Interviewer: How does a small protein grip a site that mixes an exposed strand edge, greasy side chains and scattered charges? The target is a D-aminoacyl-tRNA deacylase from Saprolegniaceae, and the binder is a 63-residue minibinder.

Target sequence: MTTFRCVTQRCEAATLLIDNVDQYVSIGKGLIVYVSWAKGATADDLPKIVKSLLTLRLLSAPSGKPQSICEACTASGEPVHVLVVPQAALTSKVQRGKNLQCHGQLGKDDGAEAIYLAFVQLLGDMAKDLVHGATASELQLPVIRAGTFGNRQALEFRSEGPFTHMFEM

Starting binder: MKLRIYTDLHDPRLSLEEQIEYLADIYDSLPEDGEIIVFVPDGTVVEGSTAEELAEKIRAAVA

Backbone model:
């Protein structure tokens, strides 16, 4: 039974609507992380998910070598960016008659927003913990931006090679 | 809970061994009990828990 899906894509830049009207957040070079939780998900799952996102080499260093978010924190140059996009459709199912149904989704009133917010918080907290003791400054920590749960996720981004991965738990 | 990661051989302009090396650089550390599922261009699907296991299976599937 799947409780979580995530898709990651490399980008050169991304901009996401956050208020359904005209307020945006933006990131530069980094990773777009689309997430959705299904019924049965708990916050106890988050440390494994977040650690994997931070330590797998999902990005490309300037040299062209694979690089993780955590490795980028201690590398020379500019910090990497992360844009978290809540994307309920990732755990949706297609029903007979070609309708998209969200029967397995964790609803907003069932704690999905709380898990989403905890996920965003843990990304930053764990990145800091994993690089603790390195000589890097706070300017090396990832710049994390996040979409608003439940809103329209109007997203514009540019990628020169998205290097897409799908995660499932 | 098992974490599964789905990917492919991303850059077909590279040789097979270069593509395998690139994957190995990405996955040299997997979560405990994690799995990687790789879609090979001929439609074969391989899975493994280490870069070495994936490399052997990819070579066999392409050969």
């Amino acid at each position: 039974m799947t409780t979580f899906r995530c898709v990651t894509q490399r980008c050169e830049a991304a901009t996401l609507l956050i208020d359904n009207v005209d307020q945006y957040v933006s990131i530069g070079k980094g990773l777009i992380v689309y997430v959705s939780w299904a019924k049965g998900a708990t916050a106890d799952d988050l440390p494994k998910i977040v650690k994997s996102l931070l330590t797998l080499r999902l990005l490309s260093a300037p040299s062209g070598k694979p690089q993780s978010i955590c490795e980028a924190c201690t590398a020379s140059g500019e910090p990497v960016h992360v844009l978290v996009v809540p994307q309920a459709a990732l755990t949706s199912k297609v029903q007979r008659g070609k309708n998209l149904q969200c029967h397995g989704q964790l609803g907003k009133d069932d704690g999905a927003e709380a898990i989403y917010l905890a996920f965003v918080q843990l990304l930053g907290d764990m990145a800091k913990d994993l690089v603790h003791g390195a000589t890097a400054s706070e300017l090396q920590l990832p710049v994390i931006r996040a979409g608003t749960f439940g809103n329209r996720q109007a997203l514009e981004f540019r990628s020169e090679g998205p290097f897409t991965h799908m995660f499932e738990m | 809970m098992k974490l599964r990661i789905y990917t492919d051989l991303h850059d077909p302009r590279l040789s097979l061994e270069e593509q395998i090396e690139y994957l190995a650089d990405i996955y040299d550390s997997l979560p405990e009990d994690g799995e990687i599922i790789v879609f090979v261009p001929d439609g074969t699907v391989v899975e493994g828990s280490t870069a070495e296991e994936l490399a052997e299976k990819i070579r066999a599937a392409v050969a």

Designer: It has to satisfy backbone hydrogen bonds and cover nonpolar surface together. The binder's first strand pairs with the target's M166 and E168, its first helix lies against the target's R57, P66 and F163, and a loop meets the target's K48. All structures and binding outcomes here are computer predictions, not measurements.

Interviewer: What happens with T7A, in the binder's first strand, where threonine only grazes the target's T164 and H165?

Designer: Predicted binding is about the same, so the starting sequence remains the working design. The variant cannot be placed on the target with confidence, which leaves the role of the lost hydroxyl uncertain.

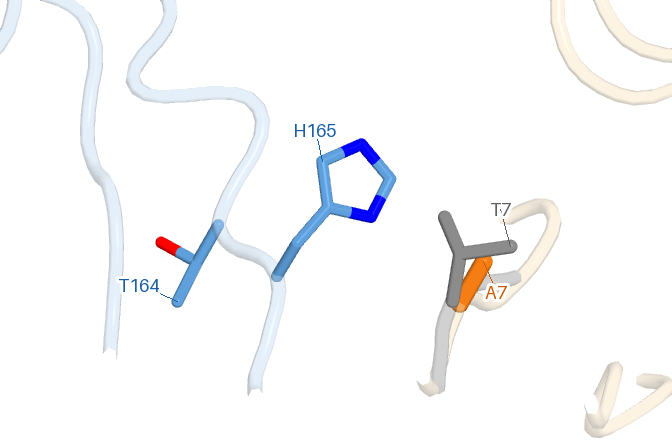
T7A beside the target's T164 and H165, with the old side chain gray, the new one orange and target residues blue. Dashes in these pictures mark polar contacts in a single prediction; a bond that most other predictions lack is treated as absent in the text.

Interviewer: Consider Y22L with S29T, both in the first helix. Y22 hydrogen-bonds to the target's R10 and rests on its P66 and F163, while S29 just brushes its L56.

Designer: The pair is predicted to improve binding and enters the working design. L22 gives up the hydrogen bond but keeps both nonpolar contacts, and T29 bonds to the backbone of the target's T55. Leucine may be enough for that greasy patch, though neither substitution can be credited alone.

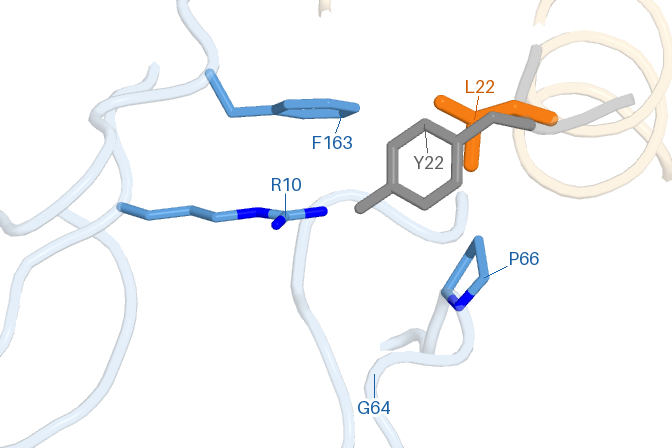
Y22L with the target's R10, P66 and F163.

Interviewer: And D25G? That helix aspartate lies against the target's P66, and its backbone bonds to the target's R57.

Designer: This is predicted to improve binding, and it is kept. Glycine hardly touches either residue, and the binder's I26 loses contacts with the target's R57, P66 and F163. However, the binder's I5 now reaches the target's L56, and T7 packs against and bonds to the target's H165. Removing the side chain probably lets the binder settle differently.

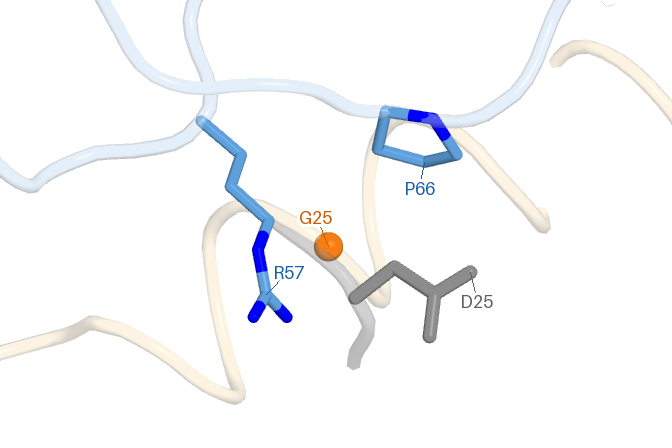
D25G with the target's R57 and P66.

Interviewer: What about G25E, replacing that lightly touching glycine with a longer acid?

Designer: It is predicted to impair binding severely, so glycine stays. E25 meets the target's P66 and T29 gains a backbone bond to its T55, but the binder's H10 loses the target's T164, and D11 loses its F163. Bulk here may shift the binder at the expense of that loop.

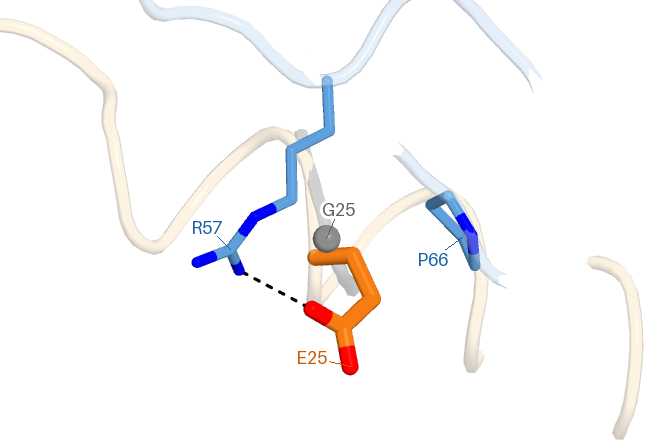
G25E with the target's R57 and P66.

Interviewer: Take two loop substitutions, D11E and D33S. D11 leans on the target's F163, and D33 forms a salt bridge with its K48.

Designer: Together they are predicted to impair binding and are dropped. E11 stays on F163 and bonds to its backbone, and the binder's M1 picks up the target's D45. But S33 has no steady partner, and the binder's H10 leaves the target's F163 and T164. The missing salt bridge is a plausible cost, though it is not isolated.

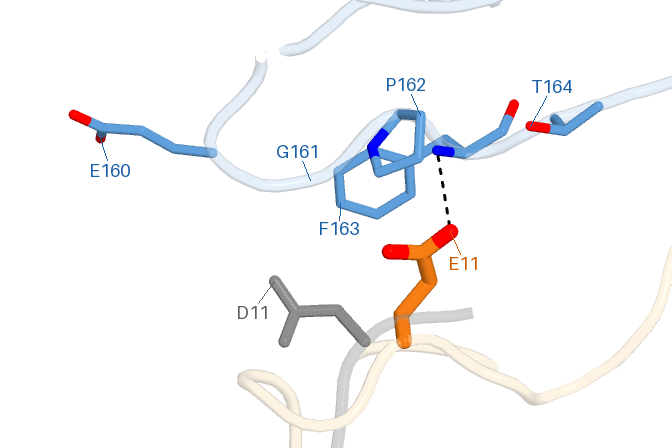
D11E near the target's G161, F163 and T164.

Interviewer: How does L3F fare with H10Y? In the strand, L3 sits on the target's F167 and M169. In the loop, H10 touches its F163 and T164 and bonds to the T164 backbone.

Designer: The prediction is a large impairment of binding, and both are discarded. F3 keeps leucine's partners and adds the target's S52, while Y10 makes no lasting contact. Tyrosine may not fit where histidine does, or phenylalanine may crowd the strand.

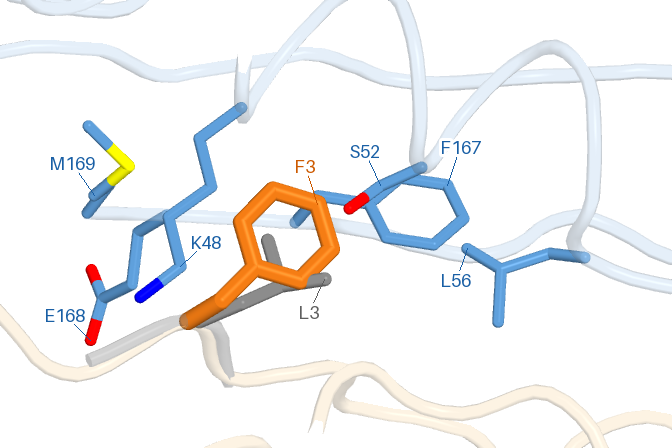
L3F among the target's S52, F167 and M169.

Interviewer: Suppose D11R reverses the charge of the aspartate resting on the target's F163.

Designer: Binding is predicted to hold about level, and D11 is retained. Arginine also rests on F163, so the charge seems to matter little. The binder's H10 loses its contacts with the target's F163 and T164 here too, which shows that their loss need not bring a penalty.

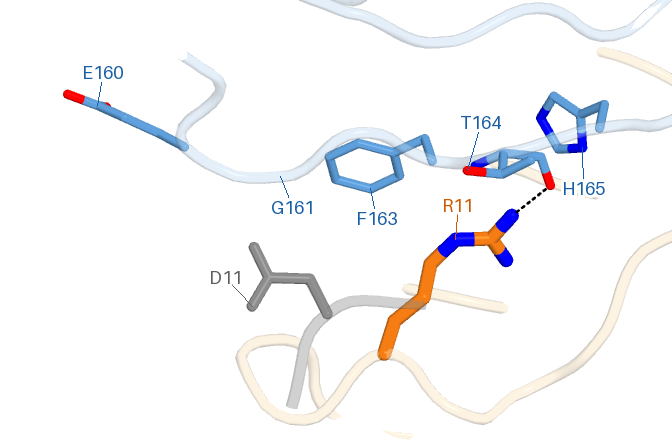
D11R near the target's E160, F163 and T164.

Interviewer: What of H10D with D28E? H10 has those contacts with F163 and T164, while D28, in the helix, now only skims the target's R57.

Designer: This variant is predicted to impair binding sharply and is set aside. E28 makes a salt bridge with R57, and the binder's R13 meets the target's E160, but D10 has no stable contact and D11 comes off F163. A carboxylate probably suits an aromatic neighbor less well than histidine's ring does, though the pairing leaves the cause open.

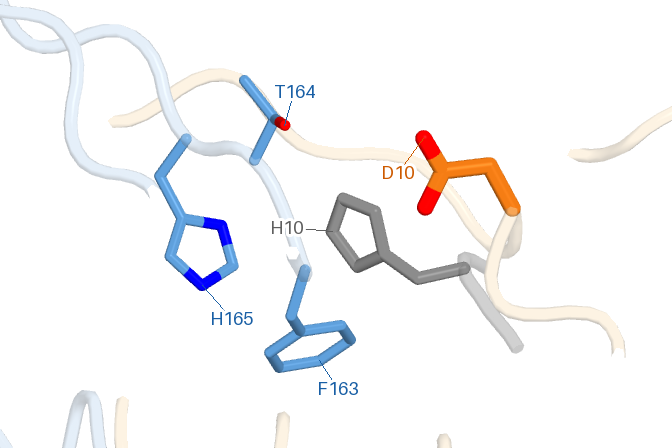
H10D with the target's F163, T164 and H165.

Interviewer: And L3N with G25V? Leucine covers the target's F167 and M169, and glycine sits lightly by its R57 and P66.

Designer: A large impairment of binding is predicted, so neither is kept. No reliable bound arrangement emerges. Chemically, either could hurt: asparagine puts a polar amide on a greasy surface, and valine adds branched bulk where there seems to be little room.

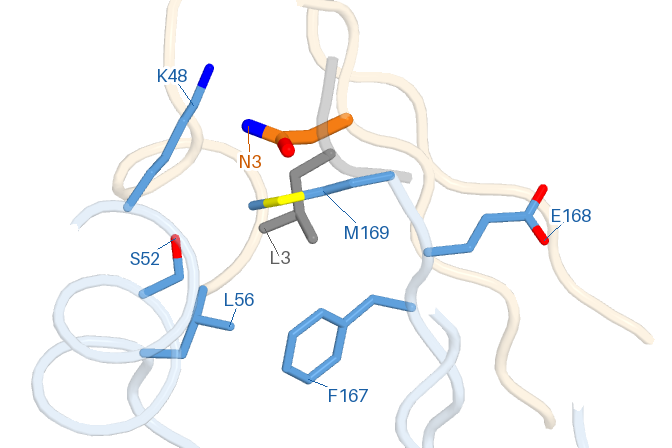
L3N with the target's L56, F167 and M169.

Interviewer: M1G trims the binder's first residue, whose backbone bonds to the target's K48 and whose side chain touches its M169. What follows?

Designer: It is predicted to improve binding and joins the working design. G1 preserves the backbone bond and gives up the packing. The methionine side chain appears dispensable, but the contacts don't explain why removing it helps.

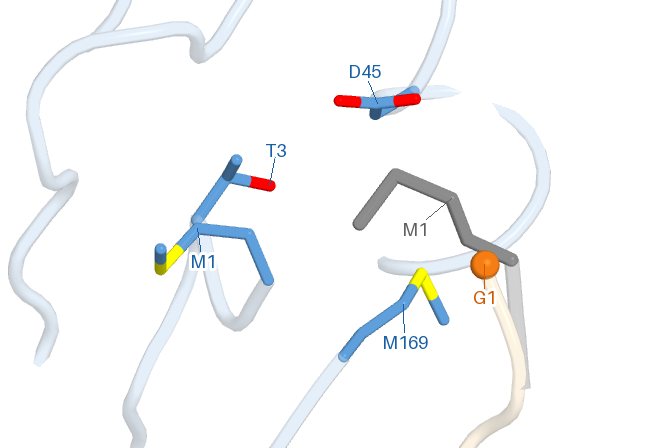
The binder's M1G near the target's D45 and M169.

Interviewer: What does G25A do, adding one methyl at that faint contact with the target's R57 and P66?

Designer: Alanine is predicted to impair binding, so glycine remains. A25 packs against both residues, but the binder's E21 loses P66. Although alanine usually favors a helix more than glycine, even a methyl may hold this helix away from the target.

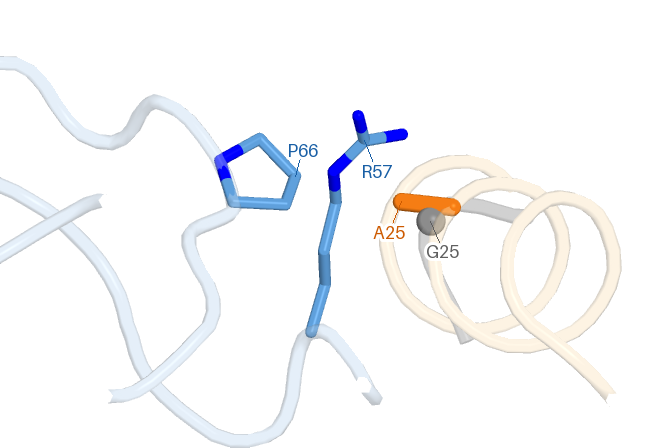
G25A with the target's R57 and P66.

Interviewer: Next door is I26V. The isoleucine now nestles against the target's L58 and H165.

Designer: Predicted binding is essentially unchanged, and isoleucine stays. Valine only brushes the target's L56, R57, L58 and H165, and the binder's T7 loses its bond to H165. A slightly smaller nonpolar group seems tolerable.

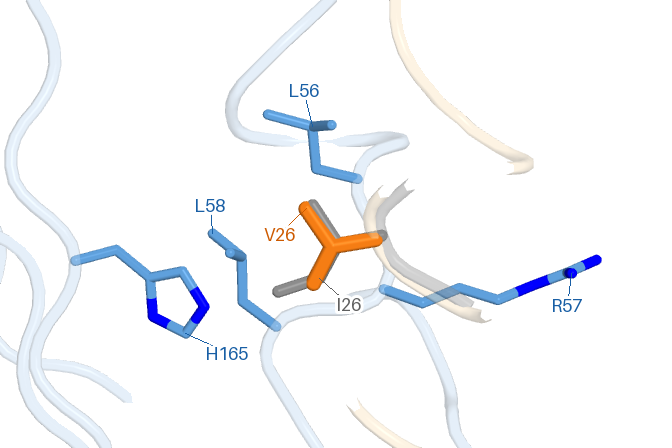
I26V with the target's L56, R57, L58 and H165.

Interviewer: How about P31R, at the loop proline that lies against the target's K48?

Designer: It is predicted to impair binding greatly and is not adopted. The variant has no dependable placement, so the reason is conjecture. Arginine brings a positive charge near a lysine, and it removes a ring that may hold the loop in shape.

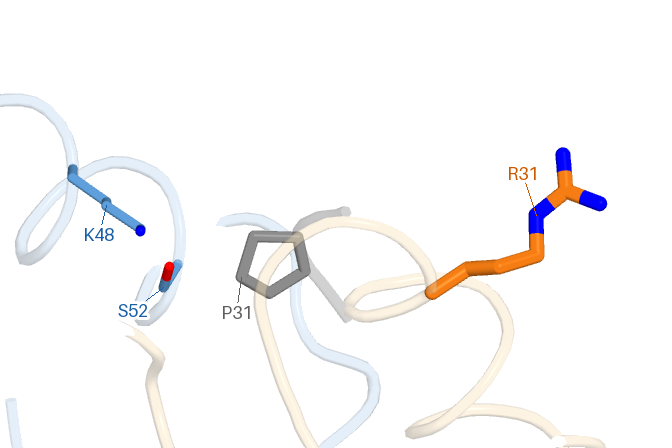
P31R near the target's K48 and S52, with the variant laid onto the earlier design's pose.

Interviewer: Consider T7Q with D11H. T7 touches and hydrogen-bonds to the target's H165, and D11 rests on its F163.

Designer: The two are predicted to impair binding markedly, leaving the working design as it is. Q7 keeps both interactions, and H11 touches the target's G161 as well as F163. The binder's H10 loses F163 and T164, but that also happens with D11R at no apparent cost, so the contacts don't account for this drop.

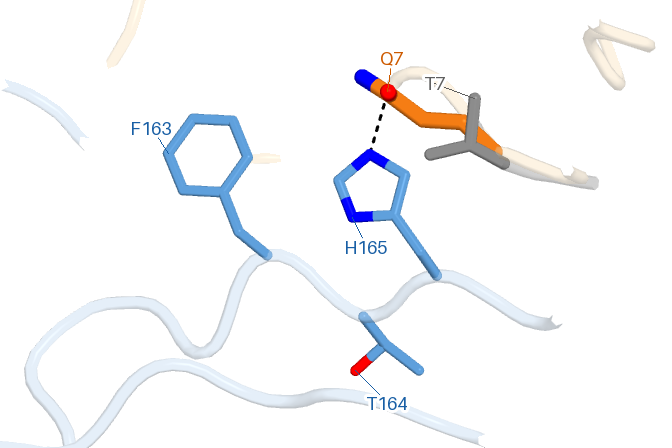
T7Q with the target's F163, T164 and H165.

Interviewer: And Y6F? This strand tyrosine pairs backbones with the target's M166, lies across M166 and E168, and hydrogen-bonds to E168.

Designer: Little change in binding is predicted, and tyrosine is retained. Phenylalanine keeps the pairing and packing, losing only the bond to E168. The ring and backbone probably do the useful work.

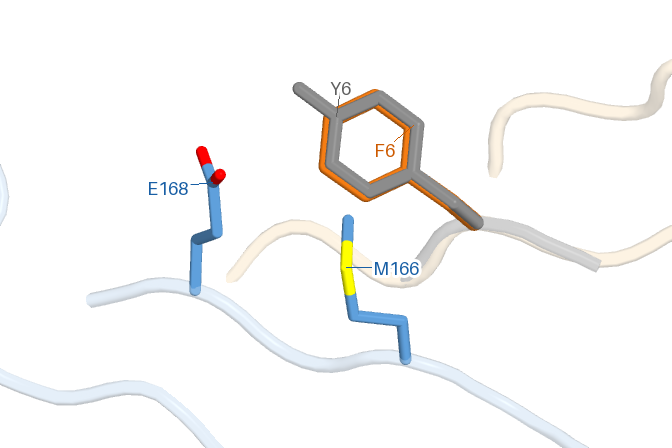
Y6F with the target's M166 and E168.

Interviewer: What happens with I36L, in the binder's second strand, where isoleucine has no steady contact with the target?

Designer: The substitution is predicted to improve binding and is carried forward. Leucine makes no steady contact either, so the interface offers no direct explanation. It might alter the binder's internal packing.

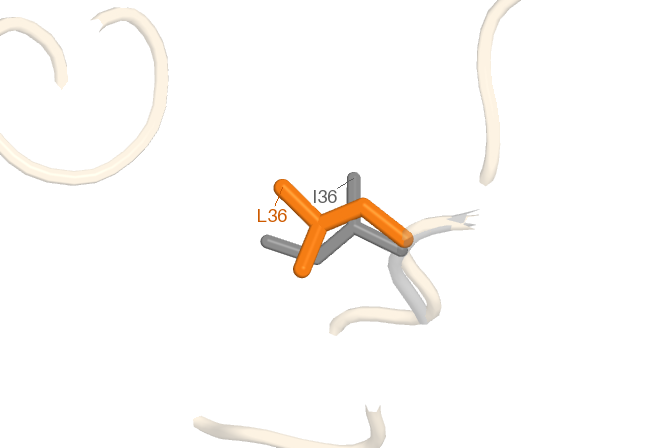
I36L, with no target residue close enough to be drawn.

Interviewer: What about I5V with L23M? In the strand, I5 touches the target's L56 and F167, while L23, in the helix, has no regular partner on the target.

Designer: They are predicted to impair binding and are left out. V5 keeps F167 but loses L56, and M23 stays off the target. The binder's Y6 gains a bond to the target's E168 and L30 reaches L56, while T7 loses its bond to the target's T164 backbone. Valine may underfill the patch, though methionine could also disturb the binder's fold.

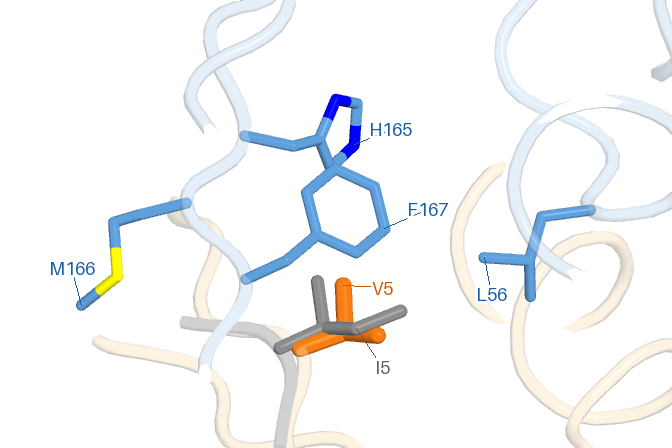
I5V with the target's L56 and F167.

Interviewer: Which design comes out best overall?

Designer: The one carrying M1G, Y22L, D25G, S29T and I36L. It is predicted to bind far better than the start, and its modelled interface is confident.

Final binder: GKLRIYTDLHDPRLSLEEQIELLAGIYDTLPEDGELIVFVPDGTVVEGSTAEELAEKIRAAVA

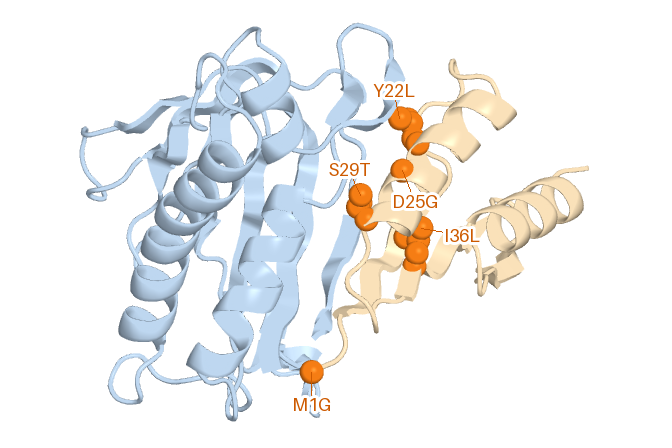
The final complex, with the target pale blue, the binder pale orange and side chains that differ from the start as orange spheres.

Interviewer: So what does this target want from a binder?

Designer: The predictions favor a strand that pairs through binder positions 4 and 6 with the target's E168 and M166. Nonpolar L3 and I5 cover the target's L56, F167 and M169, an aromatic ring serves at 6, and T7 bonds to the target's T164 and H165. The binder's H10 and L22 meet the target's F163, while position 11 accepts either aspartate or arginine.

Along the helix, they favor glycine at 25, isoleucine or valine at 26, and leucine at 22 together with threonine at 29. Around the target's K48, they favor glycine at 1, proline at 31 and probably an acid at 33. Away from the interface, leucine is preferred to isoleucine at 36.

The clearest things to avoid are a side chain at 25 and arginine at 31. Replacing L3 or H10, shortening I5 and removing D33 also look risky, although that evidence comes only from paired substitutions.